Mutating a nanobody against ribosomal protein eL18

The starting design was a 123-residue nanobody (VHH) modelled against the large ribosomal subunit protein eL18 of Methanothermobacter thermautotrophicus. All structures here were predicted by computer, and all effects were calculated from their interfaces rather than measured.

Target sequence: MVRKITKTNPNLIKLIRNLRKKSSQEGAAIWKDVARRLERPTRNRAAVNISKINRHSDEDETVLVPGKVLGSGNLDHRVQVVALSFSQTARDKIERAGGECLTLGKIVEENPAIKNIKIIE

Starting design: QLQLVETGGGLVKPGGSLRLSCVVSGFPIELRAWAWVRQAPGKELEWVSSIRPRDGETYYEDSVKGRFTISTDNAKNTLYLQMSSLKPEDTAVYYCARERLFGLDSPDSYDHWGQGTQVTVSS

In silico complex, binder last:
Amino acid sequence: MVRKITKTNPNLIKLIRNLRKKSSQEGAAIWKDVARRLERPTRNRAAVNISKINRHSDEDETVLVPGKVLGSGNLDHRVQVVALSFSQTARDKIERAGGECLTLGKIVEENPAIKNIKIIE
Amino acid sequence: QLQLVETGGGLVKPGGSLRLSCVVSGFPIELRAWAWVRQAPGKELEWVSSIRPRDGETYYEDSVKGRFTISTDNAKNTLYLQMSSLKPEDTAVYYCARERLFGLDSPDSYDHWGQGTQVTVSS
Repeated sequence: MVRKITKTNPNLIKLIRNLRKKSSQEGAAIWKDVARRLERPTRNRAAVNISKINRHSDEDETVLVPGKVLGSGNLDHRVQVVALSFSQTARDKIERAGGECLTLGKIVEENPAIKNIKIIE
Repeated sequence: QLQLVETGGGLVKPGGSLRLSCVVSGFPIELRAWAWVRQAPGKELEWVSSIRPRDGETYYEDSVKGRFTISTDNAKNTLYLQMSSLKPEDTAVYYCARERLFGLDSPDSYDHWGQGTQVTVSS
């Protein structure tokens, strides 16, 4: 009986490596912590709905989800969200509230200045 | 869908004035920060001015301070750049753009752009 084969995701492996590199270069432990959380099996990675982001964030905060952001719920304020990925519904709701989505891949690629990140999982 | 459309460019003599307009569709302008960015012939993009939505704070590149004024009219969903005391070196295509919330120092600092409007300052 052939079980579902879990492929090694080379893009995720590269991202995890680059996050550890970023942590080292900046002296910022948060990127190493995020890398560690992403090494968890997919079923144990964060899957966070808009409603949870709404409850646990204030306007103009930066929220990091070490996993996927899902579109259930409402968002009533502007928030910057960093995550591994976003459903289209989640992206639309964040944008409609005046916020912005950025993937962890883009963080590594563009290296934006981000301060006071709150992790939600 | 978000659209930005600039108007108001043209040919003007040195010392003259122009007002550029950027009409924004599909997004309330008060929810984000906006900028004017220009590109002179053969040159890189140059940030000109920005306006923040919460407090209306304005910021200007040094060479335009005192000559240019950025403003918004939220009821018309429109961004303006009032330009006065124009100089030949102000000749450029002027773009309005929505600033990203993540702080980048590059063309990637903006997530949406208008098509641009030509300003030519010449005698």

Residues are numbered sequentially along each chain, not by an antibody scheme. The binder sat mainly on its CDR3. Its L101 lay against target R78, Q80, G99 and E100, and its F102 against target Q80, V82, E100, L102 and I114. Binder R32, R98 and R100 formed salt bridges with an acidic surface made of target E95, E100 and E110, while binder D108 and D111 brought like charges close to it. In CDR1, F27 and L31 rested on target G98.

Step 1 changed D to F at position 108, in CDR3, and predicted binding was improved. The aspartate had been near target E110, whereas the phenylalanine made no steady contact, so the gain probably came from relieving charge repulsion. Binder L104 lost its contact with target P112. This design became the current lead.

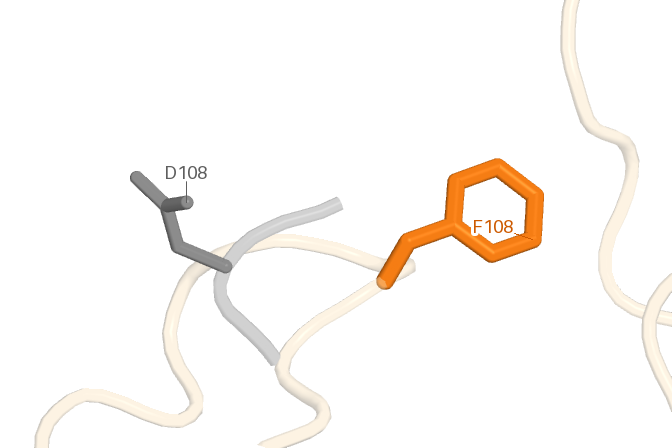
D to F at position 108, with the old binder laid onto the new pose, the old side chain gray and the new one orange; target residues, blue in close-ups, are too distant to be drawn here. The close-ups each come from a single predicted structure, whose polar contacts are dashed; a bond that most other predictions lack is treated as absent in the text.

Step 2, G to N at position 103, slightly increased predicted affinity and was kept. The glycine had by now only grazed target P112 and A113. The asparagine made a backbone-to-backbone hydrogen bond with target A113, and binder L104 returned to target P112. As that bond did not involve the side chain, the benefit may have come from making the loop less flexible.

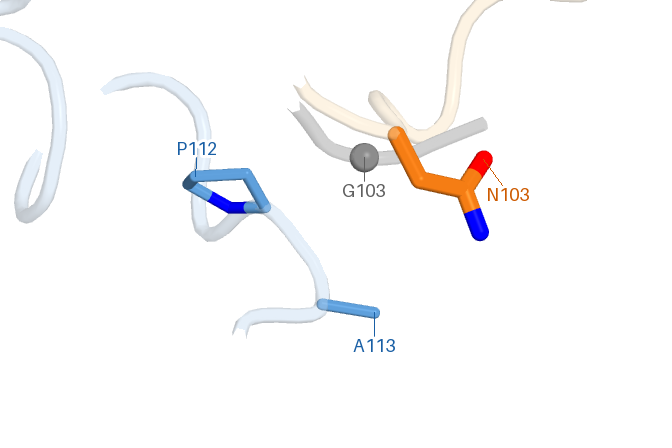
G to N at position 103, beside target P112 and A113.

Step 3 combined F to L at position 102 with S to T at position 106, giving a poorer predicted binder. F102 had covered the patch around target V82, L102 and I114, and S106 had made no lasting contact. The double mutant could not be placed confidently, so the step could not separate the two effects. Neither mutation was kept.

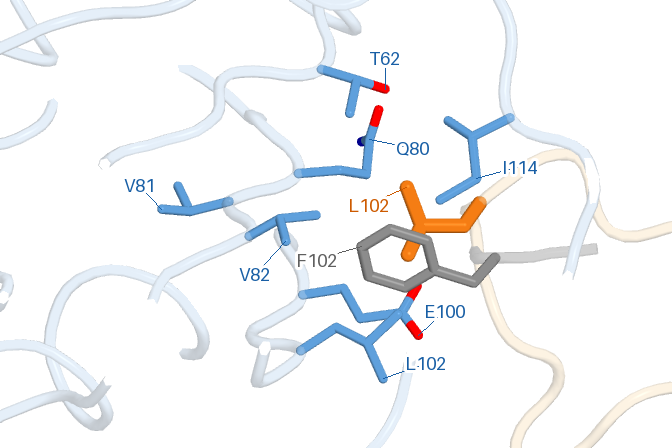
F to L at position 102, with target residues including Q80, V82, L102 and I114.

Step 4 made F to L at position 102 alone, and predicted binding was reduced. The leucine still reached target Q80, L102 and I114 but no longer packed against V82 or E100. Binder R32 and R100 also lost their salt bridges to target E100. In this design the smaller side chain seemed to seat the loop less well, and the phenylalanine stayed.

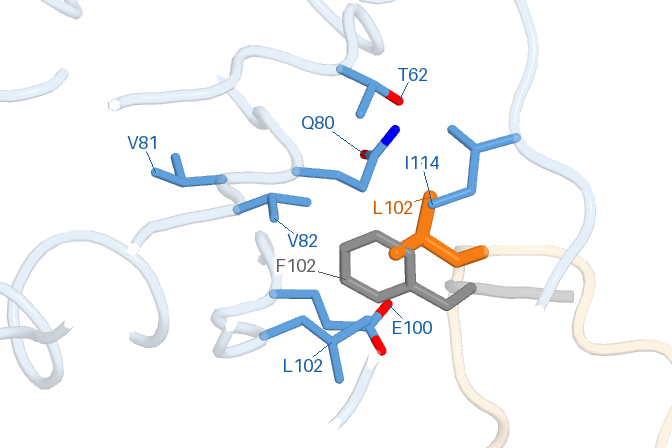
F to L at position 102, among target Q80, V82, E100, L102 and I114.

In step 5, L to D at position 31 sharply decreased predicted affinity and was dropped. This CDR1 leucine had lain on target G98, with its backbone hydrogen-bonded to target R78. The mutant had no reliable pose. One possible cause was the added negative charge on a loop that approached target E95 and E100.

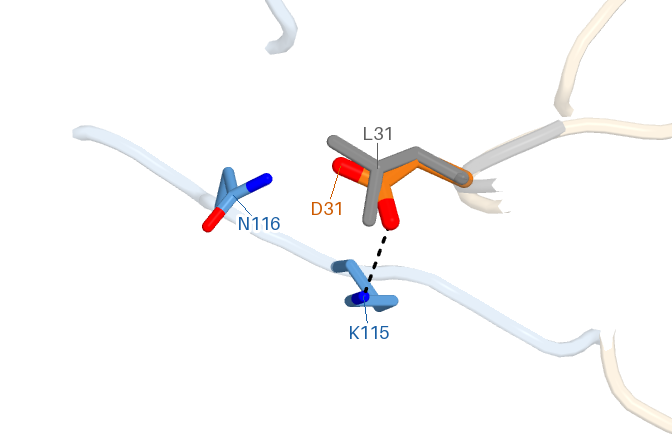
L to D at position 31, with the old binder laid onto the new pose and target K115 and N116 drawn.

Step 6 tried L to K at position 31, and predicted binding was essentially unchanged. The lysine preserved the contacts with target R78 and G98 and added a hydrogen bond to the backbone of target R96, while binder D111 came near the like charge of target E95. The position evidently did not require a hydrophobic residue. The current lead kept its leucine.

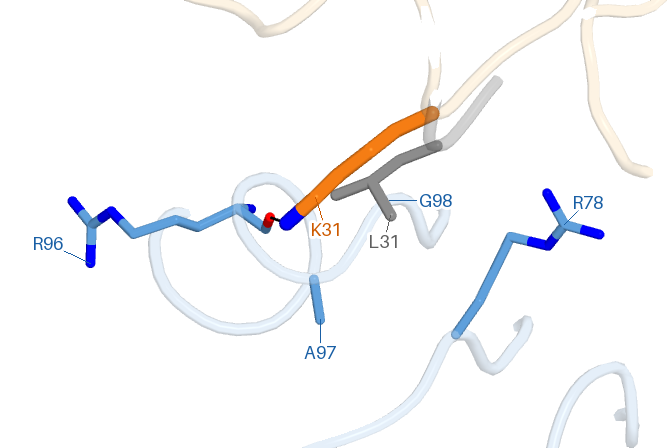
L to K at position 31, near target R78, R96, A97 and G98.

Step 7, F to V at position 102, was predicted to impair binding. The valine held most of the ring's contacts but fell short of target V82. Binder L101 stopped packing against target G99 and E100, and binder N103 lost its bond to target A113. New contacts from binder P28, L104 and D105 apparently did not compensate, and the mutation was discarded.

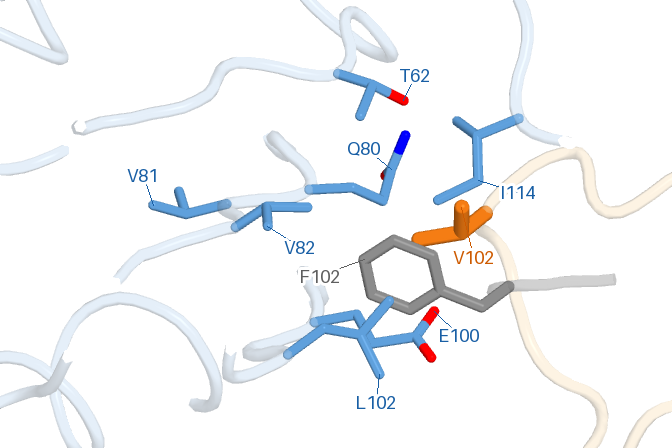
F to V at position 102, with target Q80, V82, E100, L102 and I114 among the residues shown.

Step 8 paired F to Y at position 27 with E to S at position 57, and the result was a slightly better predicted binder. Where F27 had touched target G98, the tyrosine lay against E95 in a target helix and hydrogen-bonded to its backbone. Position 57, in CDR2, had no steady contact before or after. The tyrosine offered the visible explanation, but removing a negative charge could also have helped. Both mutations entered the current lead.

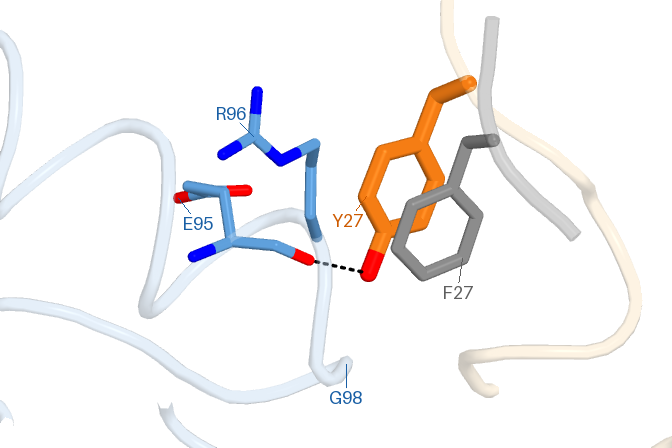
F to Y at position 27, beside target E95, R96 and G98.

Step 9 applied F to L at position 102 to this lead, leaving predicted affinity about the same. The leucine lost target V82 but reached T62, held the ring's other partners and made a backbone hydrogen bond to target E100. Binder D105 gained contacts along target N111, P112 and A113, perhaps offsetting the loss of the salt bridge from binder R32 to target E100. The cost of leucine thus appeared to depend on the rest of the design. It was not adopted.

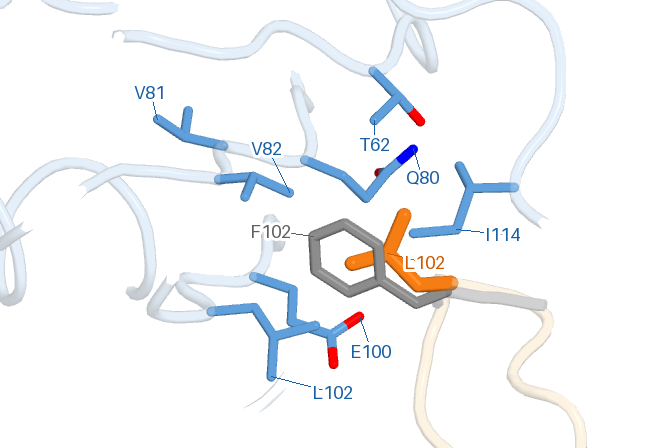
F to L at position 102, with target residues including T62, Q80, V82, L102 and I114.

In step 10, F to L at position 102 came with D to F at position 105, and predicted binding was reduced. D105 had only brushed target N111 and P112. The new phenylalanine lay on target L102, E110 and P112, while the binder's leucine at 102 lost steady contact and its N103 bonded to target D60 and T62. This suggested a rearranged loop, with the new ring competing for part of the same patch. The pair was set aside.

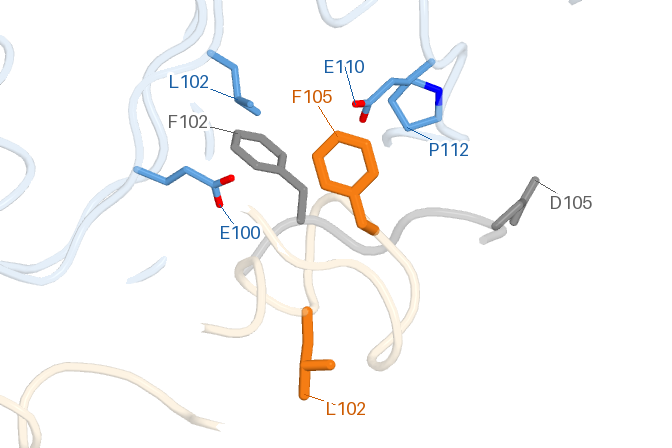
F to L at position 102 and D to F at position 105, with the old binder laid onto the new pose, near target E100, L102, E110 and P112.

Step 11 changed F to N at position 102 and gave a poorer predicted binder, which was not kept. The ring's broad packing gave way to faint contact with target T62 and Q80, and binder R100 lost its salt bridge to target E110. A small polar amide was probably a poor match for the target's valine, leucine and isoleucine here.

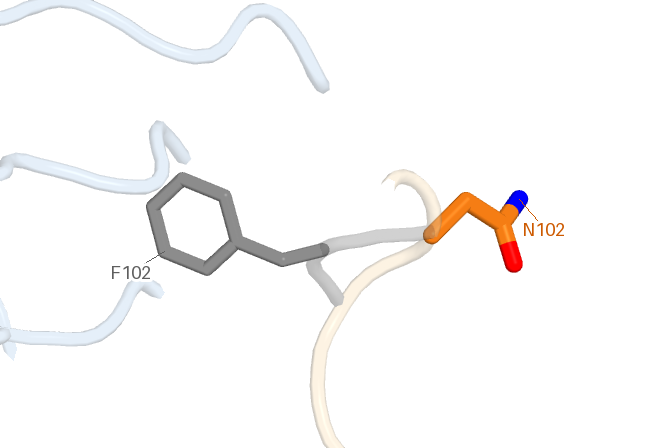
F to N at position 102, with the old binder laid onto the new pose and no target residue near enough to draw.

With L to Q at position 101 in step 12, predicted affinity decreased. The glutamine kept the backbone bond to target E100 and added a hydrogen bond to the backbone of target G98, but gave up the leucine's packing against target R78 and G99. That packing seemed worth more than the extra polar contact, and the leucine remained.

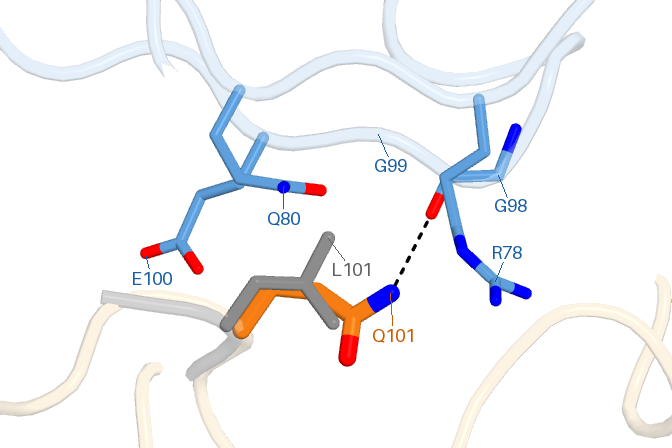
L to Q at position 101, among target R78, Q80, G98, G99 and E100.

Step 13, N to M at position 103, left predicted binding about level. The backbone hydrogen bond to target A113 faded to a light touch, and neighbouring binder residues gained some contacts and lost others. That bond therefore looked dispensable, consistent with the idea that replacing glycine had been what mattered. The current lead retained N103.

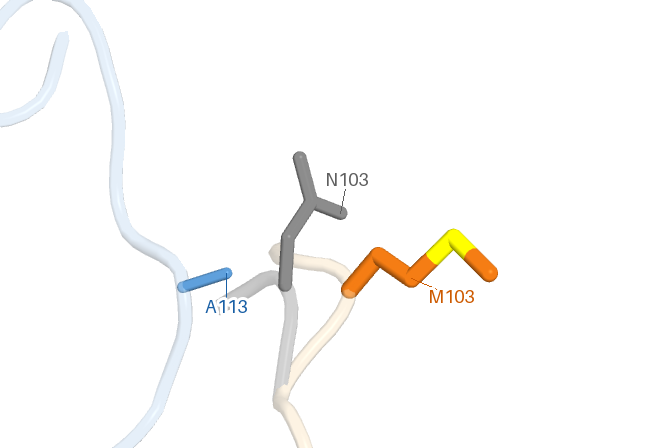
N to M at position 103, next to target A113.

Step 14 changed F to K at position 102, which was predicted to impair binding. The lysine held none of the ring's contacts steadily, probably because burying a charge on this largely nonpolar patch was costly, even with target E100 nearby. Binder P28 and L31 picked up contact with target R96, but the mutation was not carried forward.

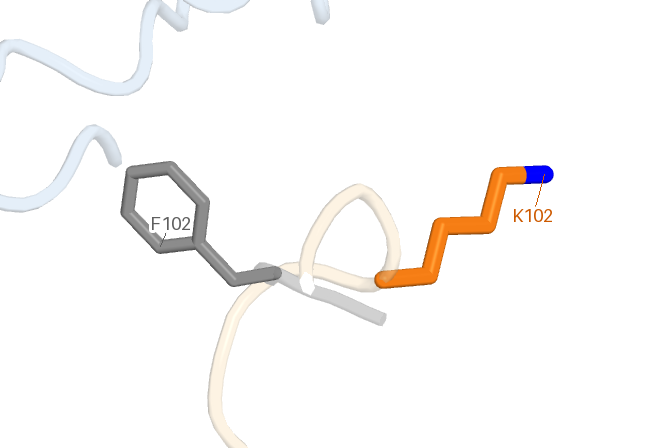
F to K at position 102, with the old binder laid onto the new pose and no target residue within drawing range.

In step 15, R to N at position 100 greatly reduced predicted binding. The binder's arginine had lain along target E100 and formed a salt bridge with target E110, despite the like charge of target K106 nearby. With asparagine, the binder's placement was uncertain. A short neutral side chain presumably lacked the reach and charge that these glutamates favored, and the arginine stayed.

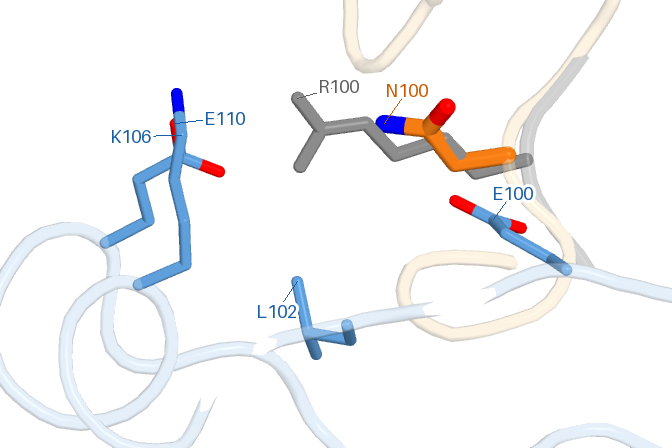
R to N at position 100, near target E100, L102, K106 and E110.

Step 16 returned to F to V at position 102, and predicted binding was roughly unchanged. The valine again missed target V82, but the losses at binder L101 and N103 seen in step 7 did not recur, which may explain the milder result. Binder R32 and R54 lost salt bridges, although R54 also escaped the like charge of target R78. The current lead was left as it was.

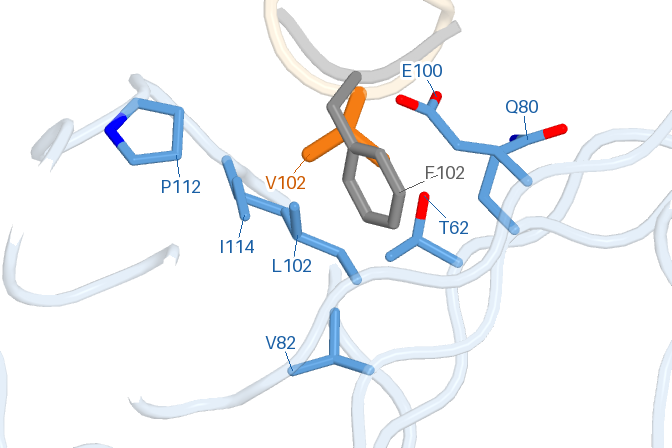
F to V at position 102, with target residues including Q80, V82, L102, P112 and I114.

Step 17 changed L to Y at position 104 and produced a far better predicted binder, which became the current lead. The leucine had rested on target P112. The tyrosine kept that contact and also packed against and hydrogen-bonded to target E110. Binder N103 settled onto target A113, and binder F108 onto target E110. Tyrosine plausibly suited the site because its ring can lie against a proline while its hydroxyl donates a hydrogen bond to a glutamate.

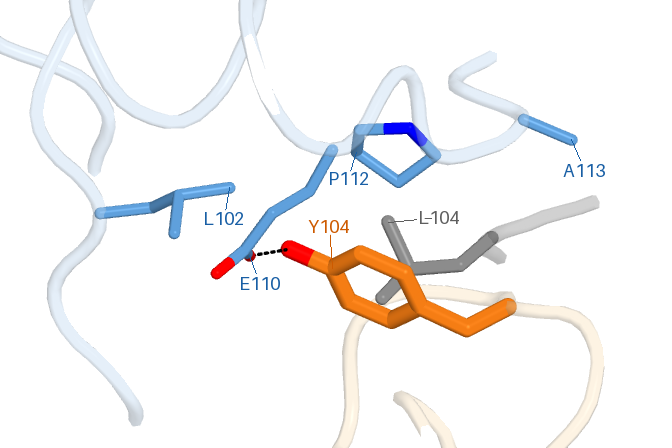
L to Y at position 104, beside target L102, E110, P112 and A113.

Step 18 repeated L to D at position 31, and predicted affinity decreased steeply. By now the leucine only skimmed target R78, R96 and G98, yet the aspartate again left the binder without a dependable pose. Lost contacts could hardly explain this, and the earlier tolerance of lysine pointed toward the negative charge. The mutation was rejected.

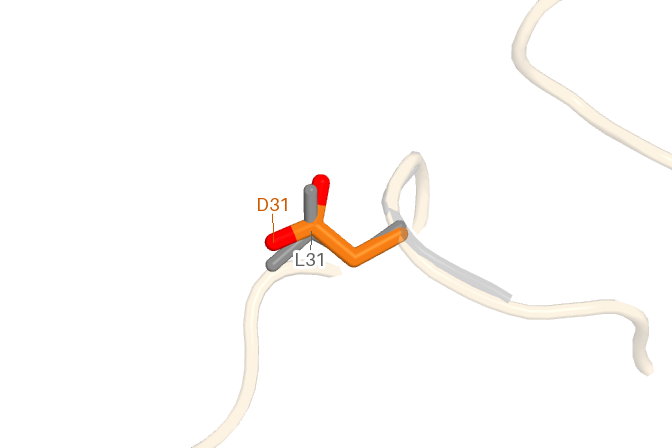
L to D at position 31, with the old binder laid onto the new pose and no target residue close enough to show.

Step 19, R to H at position 32, was predicted to impair binding severely and was not kept. This CDR1 arginine had lain on target G98, hydrogen-bonded to the backbone of G99 and formed a salt bridge with target E100. No convincing pose emerged with histidine, which is shorter and mostly neutral and probably could not fill those roles.

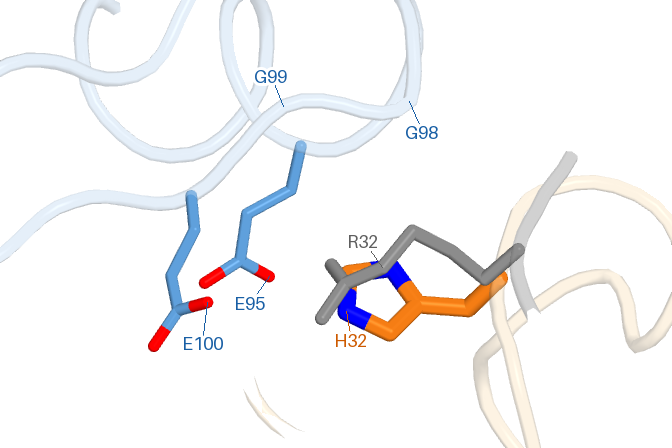
R to H at position 32, near target E95, G98, G99 and E100.

The best design overall was the one from step 17, a far better predicted binder than the start, with a confidently modelled interface. It carried F to Y at position 27, E to S at 57, G to N at 103, L to Y at 104 and D to F at 108.

Final design: QLQLVETGGGLVKPGGSLRLSCVVSGYPIELRAWAWVRQAPGKELEWVSSIRPRDGSTYYEDSVKGRFTISTDNAKNTLYLQMSSLKPEDTAVYYCARERLFNYDSPFSYDHWGQGTQVTVSS

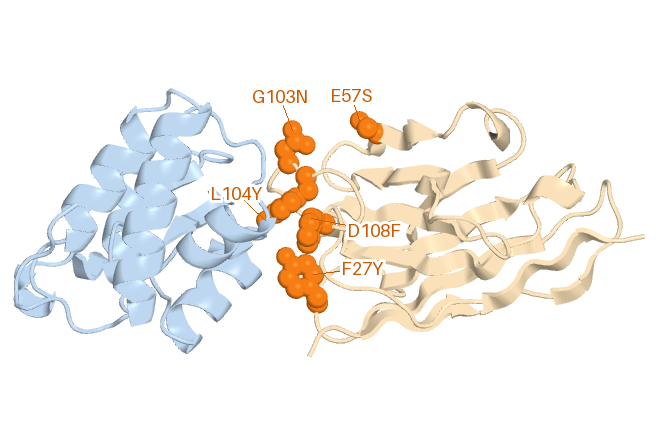
The whole final complex, with the target pale blue, the binder pale orange and the side chains that differ from the start as orange spheres.

For this target, the predictions favored a binder that met the acidic surface with arginines and covered the adjoining strands with hydrophobic CDR3 residues. Binder R32 and R100 paired with the target's E100 and E110 region, and the replacement tried at each was very costly. Binder R54 and R98 also formed salt bridges but were never varied. Position 101 did better with leucine than with glutamine. Position 102 needed a nonpolar side chain, with phenylalanine the most dependable and leucine or valine matching it only in some designs. The largest predicted gain came from tyrosine at 104, which combined packing with a hydrogen bond at target E110. Smaller gains accompanied replacing glycine at 103 and introducing Y27 together with S57. The predictions argued against aspartate at 31 or 108, polar or charged residues at 102, and moving the aromatic ring from 102 to 105.